Interviewer: What is the target here, and which part of its surface is in play? These are the two starting sequences.
Target: MKVYYLILAVMISPLVGMSQVVEATESKEEVYTIVERMPEFPGGNKAMFEFLGNNIEYPPKAKAKNIQGKVYVNFTISKDGTIRDVKVLRKAHKLLDAEAVRVIKIMPDWIPGMQRGEMVSVSYNLPINFSLTGRKKKNKK
Starting binder, a nanobody: QVQLVESGGGLVQAGGSLRLSCAASGFTISNAIVYWYRQAPGKEREWVAAIIVSVGMTEYADSVKGRFTISRDNAKNTVYLQMNSLKPEDTAVYYCYVRGRDEYWGQGTQVTVSA

This is the structural model for those sequences.
């Protein structure tokens, strides 16, 4: 979790020679998990599916060893739509995990979530499935 | 020449099942995203299901979730749509669609579900 700080220093020079008061203001970004309007990939779920299809690759070593699984990737969509803090919540295999993280990191900016009329940062979970089921390998000759 | 050919449509009673096939020729389906769409009489064409063939990731329209299953057989260069628990509102012409370098539509296969 990254905490963003905005420091606002207030310099007061009192007429009677009192010492300067410096006040630091921390800006702490609250990250939501459930909001009234969830963040959305630009163009919606259809566009996200197309993005994944155009960019995701079955890692060759994982395919050769019949390694399959679902990777759950968590990331934060900031209130400006940028993606940060990409991590794997539920691992499948290191090769699949790495590919899932790579594809998330190259996504475009999202439409941010909204709570009480304000854009907010939202923690988002996305399952990435790697399956060889439904593919027939011909073992003939 | 790129071609998509749907098959497996027909007449079935409500509650029944059909399996549609989308056979591709002129390109290898293994790196494609394959979509199923349908168009009922007097309605606009609507998306039904999709598969990212390379990784087997699937997505479904809410109206068919839990009833329809999309799958592939790369050796046959074919994608399937298994349709279970069919309802009269599933009656439509079903099309497969591929977006690659160009957009390709099949000719469609009729599915009719009687009450």
């Amino acid at each position: 979790m990254k905490v963003y700080y905005l420091i606002l220093a207030v310099m007061i020079s009192p007429l009677v020679g009192m010492s300067q008061v410096v006040e630091a203001t921390e800006s702490k970004e609250e990250v939501y998990t459930i909001v009234e309007r969830m963040p959305e990939f630009p163009g919606g779920n259809k566009a996200m599916f197309e993005f994944l299809g155009n960019n995701i690759e079955y890692p060759p070593k994982a395919k050769a060893k019949n390694i399959q699984g679902k990777v759950y990737v968590n990331f934060t969509i900031s209130k400006d739509g940028t993606i940060r803090d990409v991590k794997v919540l539920r691992k499948a295999h290191k090769l699949l995990d790495a590919e899932a993280v790579r594809v998330i990191k190259i996504m475009p900016d999202w439409i941010p979530g909204m709570q009480r009329g304000e854009m907010v940062s939202v923690s988002y979970n996305l399952p990435i499935n790697f399956s060889l089921t439904g593919r027939k390998k011909k073992n003939k000759k | 020449q790129v071609q998509l050919v749907e098959s497996g449509g027909g007449l079935v009673q409500a509650g029944g099942s059909l399996r549609l096939s989308c056979a591709a020729s002129g390109f290898t389906i293994s790196n494609a995203i394959v979509y199923w769409y349908r168009q009922a009489p007097g309605k606009e064409r609507e998306w039904v299901a999709a598969i990212i063939v390379s990784v087997g990731m699937t997505e479904y329209a809410d109206s068919v979730k839990g009833r329809f299953t999309i799958s592939r057989d790369n050796a046959k260069n074919t994608v399937y749509l298994q349709m279970n628990s069919l309802k009269p509102e599933d009656t439509a012409v079903y099309y497969c669609y591929v977006r690659g370098r160009d957009e390709y539509w099949g000719q469609g296969t009729q599915v009719t579900v009687s009450a």

Designer: The target is the energy transducer TonB from Bacteroidota, possibly just one domain of it. TonB proteins pass energy from the inner membrane to transporters in the outer membrane. The site combines helical residues from Lys46 to Lys63, a strand from Pro127 to Phe130, and loops around Ile56 to Tyr58 and Ser131 to Lys140. It offers greasy side chains such as Phe49, Leu52, Ile128 and Phe130, beside a positively charged stretch containing Arg135, Lys136 and Lys137.

Interviewer: How firm is the evidence, and how are residues counted?

Designer: Structures and binding verdicts alike are computed from modelled interfaces; nothing here is measured. Numbers run sequentially along each chain, not by an antibody scheme.

Interviewer: Does the M57Q variant show enhanced affinity over the running best, which is the starting design?

Designer: Met57 sits in CDR2, the nanobody's second binding loop. The starting design has no reliable modelled placement on the target, so no contacts can be assigned to Met57. The prediction is no, diminished affinity, and the running best stays as it is. Gln57 has no dependable contacts either. One inference is that swapping an oily side chain for a polar one suits a greasy surface poorly.

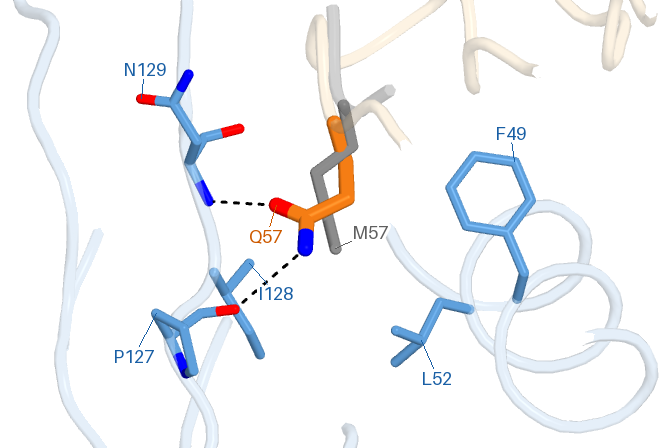
Close-up of M57Q, with the old side chain in gray, the new one in orange and target residues Phe49, Leu52, Pro127, Ile128 and Asn129 in blue. The close-ups each come from a single predicted structure, whose polar contacts are dashed; the description keeps to bonds found in a majority of the models.

Interviewer: Could G56H boost the avidity of the binder for the target?

Designer: Gly56 is next door in CDR2, and its contacts are equally unknown. No, the substitution is predicted to weaken binding, so Gly56 stays. His56 gains no contact that can be trusted. Perhaps the bulky ring is hard to accommodate where glycine has no side chain at all, but the model can't confirm that.

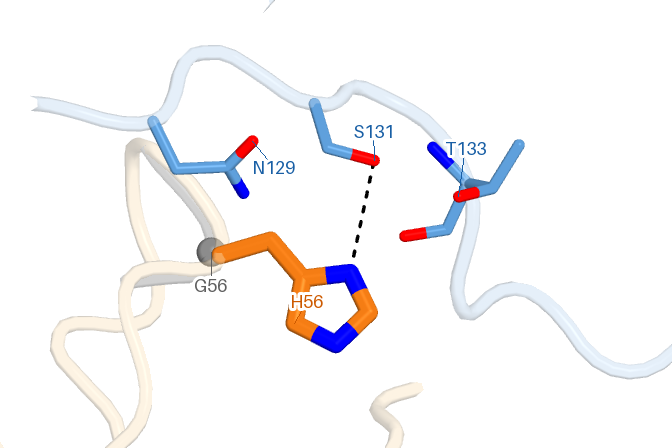
Close-up of G56H, with target residues Asn129, Ser131 and Thr133.

Interviewer: Would you please tell me where the I52S variant stands relative to the running best in terms of binding the target?

Designer: Ile52 is another CDR2 residue without an assignable contact. The candidate is predicted to stand behind the running best, and the substitution is dropped. Ser52 has no reliable placement. Serine is smaller and more polar than isoleucine, so lost hydrophobic surface is a plausible reason.

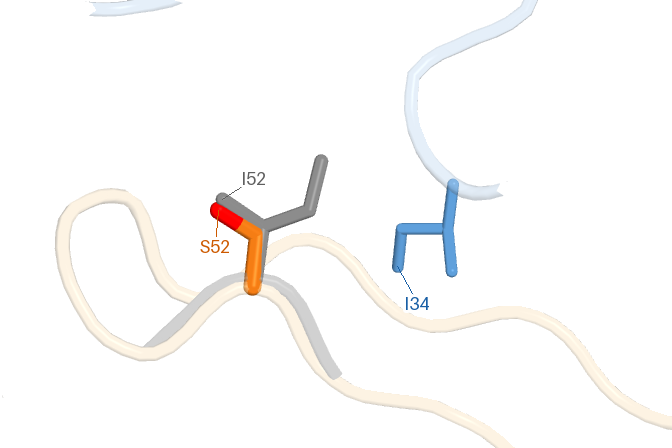
Close-up of I52S, with the old binder laid onto the new pose and target residue Ile34 drawn.

Interviewer: I wonder if you could help me understand the effect of Y35G and I52T together on how well the binder recognises the target.

Designer: Tyr35 belongs to CDR1, the first binding loop, and Ile52 to CDR2. Neither has a contact that can be assigned. Recognition is predicted to suffer, and neither substitution is kept. Gly35 and Thr52 have no dependable contacts. Y35G removes a whole aromatic side chain, which may matter, but the pair can't tell us how the blame divides.

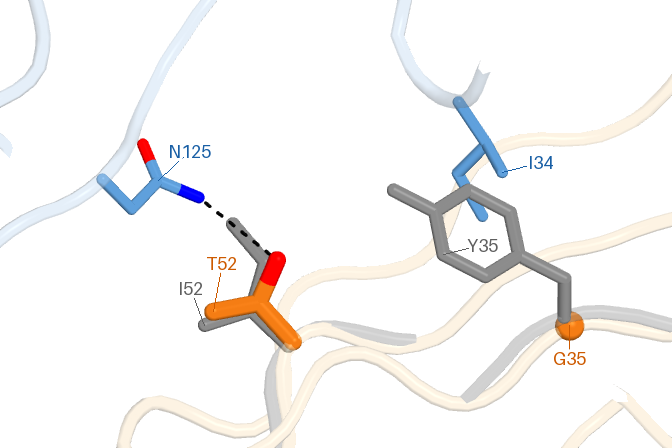
Close-up of Y35G and I52T, with the old binder laid onto the new pose and target residues Ile34 and Asn125 drawn.

Interviewer: I was wondering whether you might tell me if the M57T change makes this binder a weaker binder of the target.

Designer: This returns to Met57, whose contacts are unknown. Yes, a weaker binder, by prediction, so methionine remains. Thr57 shows nothing reliable at the interface. Like glutamine, threonine is more polar than methionine, and that shared feature may be the problem.

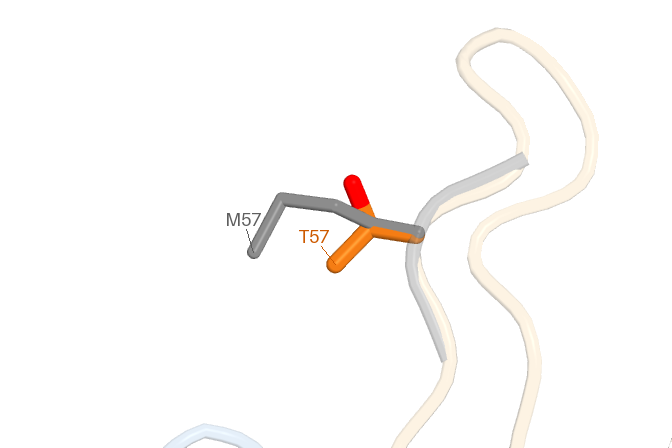
Close-up of M57T, with the old binder laid onto the new pose and no target residue close enough to be drawn.

Interviewer: Does the I52M variant show enhanced affinity over the running best?

Designer: Ile52 has no assignable contact in the running best. No, diminished affinity is predicted, and Ile52 stays. Met52 has no trustworthy contact. Since methionine is also hydrophobic, polarity can't be the explanation this time; the difference in side-chain shape might be.

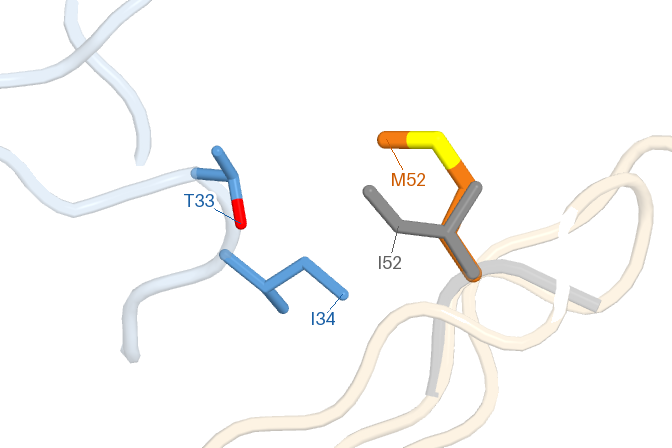
Close-up of I52M, with the old binder laid onto the new pose and target residues Thr33 and Ile34 drawn.

Interviewer: Could T58E boost the avidity of the binder for the target?

Designer: Thr58 is in CDR2, again with no known contact. Yes, the substitution is predicted to boost binding, and T58E enters the running best. The model now places Glu58 at the target, though it only grazes Phe49. That faint touch doesn't account for the gain. A negative charge near the target's positive stretch may help, but this is an inference.

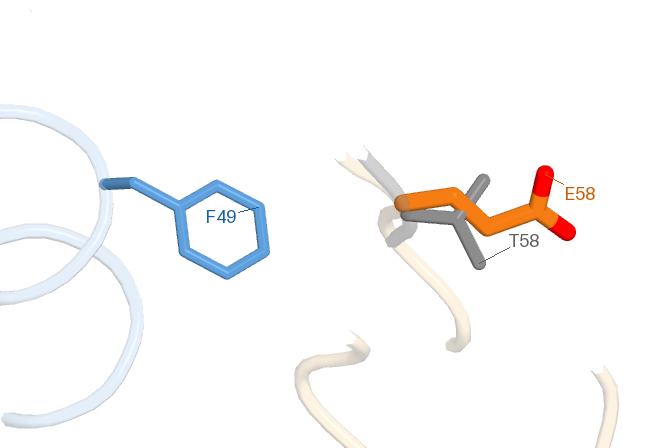
Close-up of T58E, with target residue Phe49.

Interviewer: Would you please tell me where the variant carrying V55I and E59N stands relative to the running best in terms of binding the target?

Designer: Both positions are in CDR2. Val55 lies against the target's Ile56, Tyr58 and Phe130, and shares a backbone-to-backbone hydrogen bond with Ser131. Glu59 rests on Phe49. The candidate is predicted to be ahead of the running best, so both substitutions carry forward.

Ile55 and Asn59 keep the same contacts as their predecessors. Elsewhere, the backbones of the binder's Val53 and Ser54 gain hydrogen bonds to Arg135. The binder's Arg72 trades a hydrogen bond with Ser131 for one to the backbone of Thr133, and Met57 loses contact with Asn129. The added hydrogen bonds may help, but credit can't be split between the two substitutions.

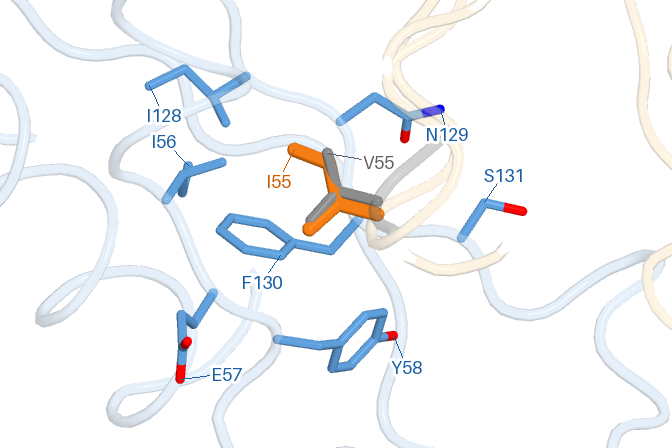
Close-up of V55I, with target residues Ile56, Glu57, Tyr58, Ile128, Asn129, Phe130 and Ser131.

Interviewer: I wonder if you could help me understand the effect of I51S with G56S on how well the binder recognises the target.

Designer: Both are CDR2 positions with light contacts: Ile51 brushes Phe49, while Gly56 brushes Asn129 and Ser131. Recognition is predicted to suffer by a large margin, and both changes are discarded. No reliable placement remains. Losing an oily side chain near Phe49 may contribute, but the pair doesn't isolate it.

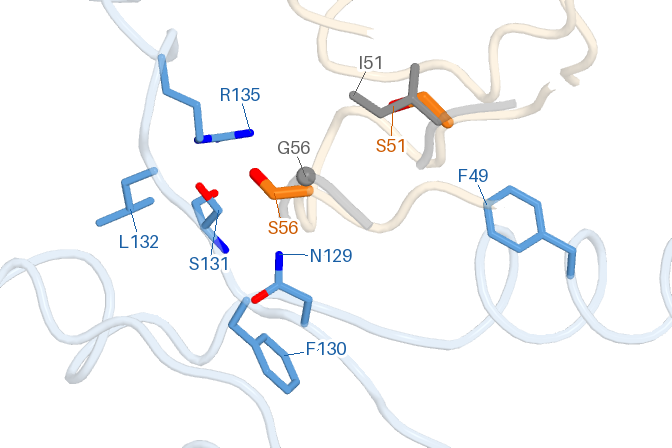
Close-up of I51S and G56S, with the variant laid onto the earlier design's pose and target residues Phe49, Asn129, Phe130, Ser131, Leu132 and Arg135 drawn.

Interviewer: I was wondering whether you might tell me if making I52M and M57L together gives a weaker binder of the target.

Designer: In the running best, Ile52 nestles against the target's Phe49, Leu52 and Gly53, and Met57 against Leu52 and Ile128. Yes, a much weaker binder is predicted, and the running best is unchanged. Neither Met52 nor Leu57 has a dependable contact. Both replacements are hydrophobic, so greasiness alone seems insufficient; side-chain shape may matter too.

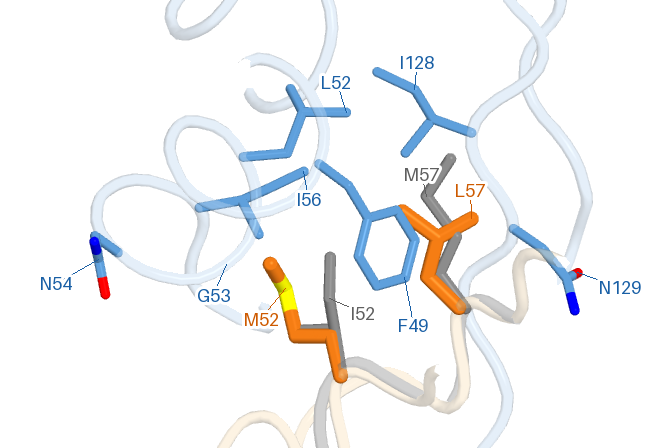
Close-up of I52M and M57L, with the variant laid onto the earlier design's pose and target residues Phe49, Leu52, Gly53, Asn54, Ile56, Ile128 and Asn129 drawn.

Interviewer: Does the G56D variant show enhanced affinity over the running best?

Designer: Gly56 makes only slight contact with Asn129 and Ser131. No, strongly diminished affinity is predicted, and glycine stays. Asp56 does gain contacts: its backbone hydrogen-bonds to Asn129, and it sits against Ser131. But the backbone hydrogen bonds from the binder's Val53 and Ser54 to Arg135 disappear, which may outweigh those gains.

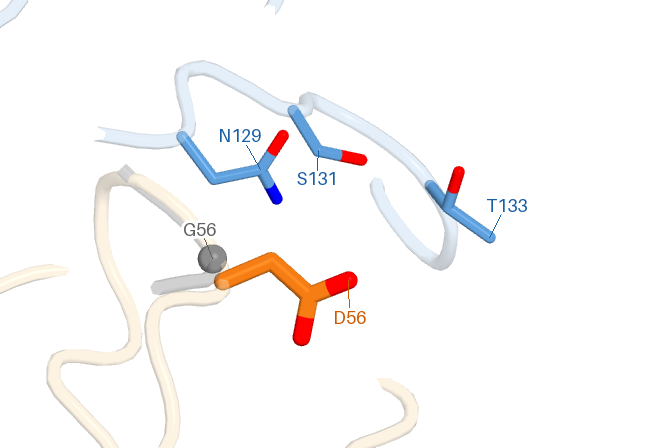
Close-up of G56D, with target residues Asn129, Ser131 and Thr133.

Interviewer: Could I51E plus I52R boost the avidity of the binder for the target?

Designer: Ile51 lightly touches Phe49, and Ile52 fits against Phe49, Leu52 and Gly53 of the target. No, the pair is predicted to weaken binding, and by a lot, so both isoleucines stay. Neither Glu51 nor Arg52 has a reliable placement. The likely reason is that charged side chains are poor replacements for oily ones in this greasy patch.

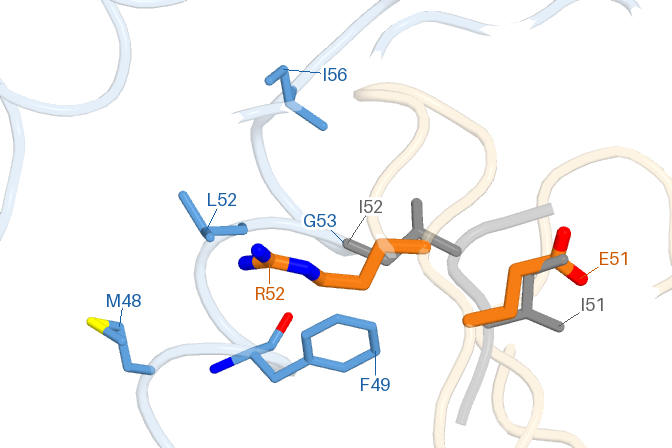
Close-up of I51E and I52R, with the variant laid onto the earlier design's pose and target residues Met48, Phe49, Leu52, Gly53 and Ile56 drawn.

Interviewer: Would you please tell me where the G56S variant stands relative to the running best in terms of binding the target?

Designer: This takes one half of an earlier pair alone, at the glycine that grazes Asn129 and Ser131. It is predicted to be behind the running best, and is not adopted. Ser56 settles against Ser131, but the hydrogen bonds from the backbones of Val53 and Ser54 to Arg135 vanish, as they do with G56D. Their loss is again a plausible cause.

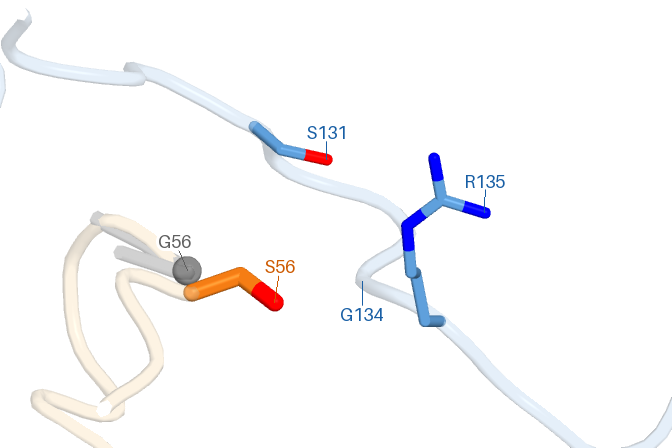
Close-up of G56S, with target residues Ser131, Gly134 and Arg135.

Interviewer: I wonder if you could help me understand the effect of I33F and S54A on how well the binder recognises the target.

Designer: Ile33, in CDR1, lies against Phe49, Glu50 and Gly53. Ser54, in CDR2, hydrogen-bonds to Arg135 through its backbone. Recognition is predicted to suffer badly, and neither change is kept. Phe33 and Ala54 have no dependable contacts. Phenylalanine's larger ring may not fit where isoleucine does, though the pair leaves that unproven.

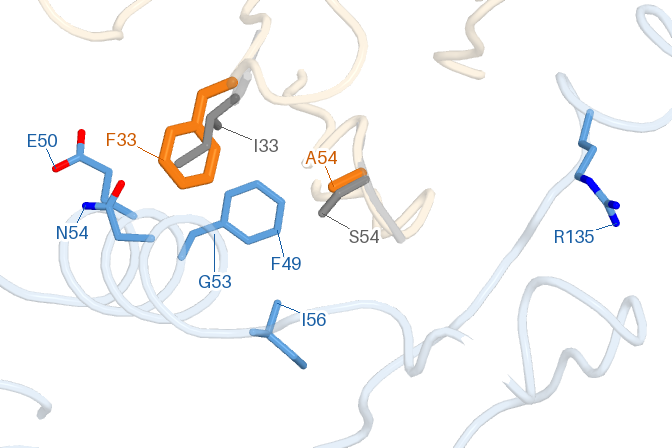
Close-up of I33F and S54A, with target residues Phe49, Glu50, Gly53, Asn54, Ile56 and Arg135.

Interviewer: I was wondering whether you might tell me if S54R combined with G56D makes this binder a weaker binder of the target.

Designer: Ser54 holds its backbone hydrogen bond to Arg135, and Gly56 its slight contact with Asn129 and Ser131. Not weaker; stronger, in fact, according to the prediction. Both substitutions join the running best.

The pose shifts. The side chain of Arg54 hydrogen-bonds to the backbone of the target's Gly53 and Ile56, and its backbone pairs with that of Ser131. Asp56 forms a salt bridge with Arg135. Asn31 gains a hydrogen bond to Lys63, while Val53 loses its bond to Arg135. Opposite charges meeting at Arg135 may explain part of the gain. G56D alone is predicted to be far worse, so its value appears to depend on its partner; S54R alone is untested.

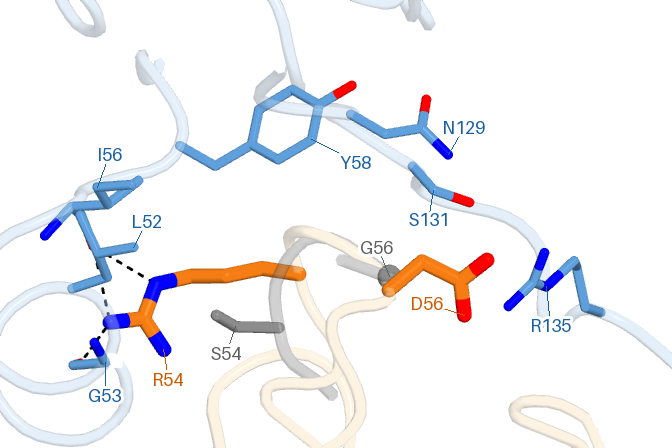
Close-up of S54R and G56D, with target residues Leu52, Gly53, Ile56, Tyr58, Asn129, Ser131 and Arg135.

Interviewer: Which design is the overall best, then?

Designer: It is this one, carrying S54R, V55I, G56D, T58E and E59N. It is predicted to bind far better than the starting design, with moderate confidence in the modelled interface.
Final binder: QVQLVESGGGLVQAGGSLRLSCAASGFTISNAIVYWYRQAPGKEREWVAAIIVRIDMENYADSVKGRFTISRDNAKNTVYLQMNSLKPEDTAVYYCYVRGRDEYWGQGTQVTVSA

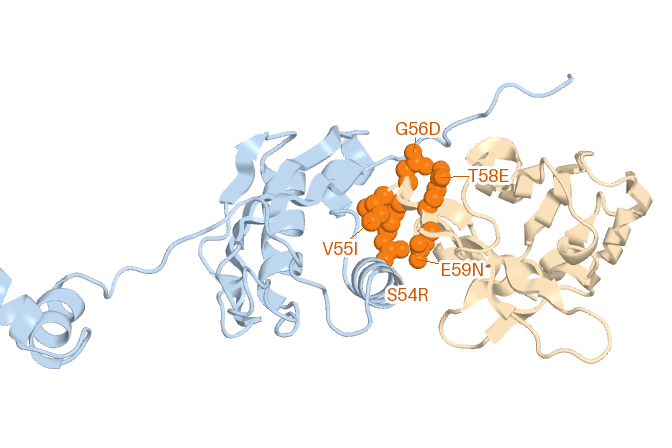
The whole final complex, with the target in pale blue, the binder in pale orange and the side chains that differ from the start as orange spheres.

Interviewer: What does this target want from a binder?

Designer: The predictions favor a greasy CDR2 core. Ile52 sits against Phe49, Leu52 and Gly53, and every replacement tried there, alone or paired, is predicted to be worse. Met57 covers Phe49 and Leu52; glutamine and threonine are each predicted to do worse, as is leucine in a pair. Ile55 meets Ile56, Ile128 and Phe130. Keeping isoleucine at 33 and 51 also looks prudent, though changes there come only in pairs.

Around that core, acidic side chains suit Arg135: Glu58 and Asp56 both form salt bridges with it in the final model. Position 56 needs care, because histidine, serine and aspartate are all predicted to do worse there alone, and aspartate helps only alongside Arg54. Tyr35 hydrogen-bonds to Glu50, and Arg72 to the backbone of Thr133, so both seem worth keeping.

What to avoid is polar or charged side chains in the greasy core, and changes at 56 made without regard to the neighboring loop. Whether any of these designs really binds remains unknown.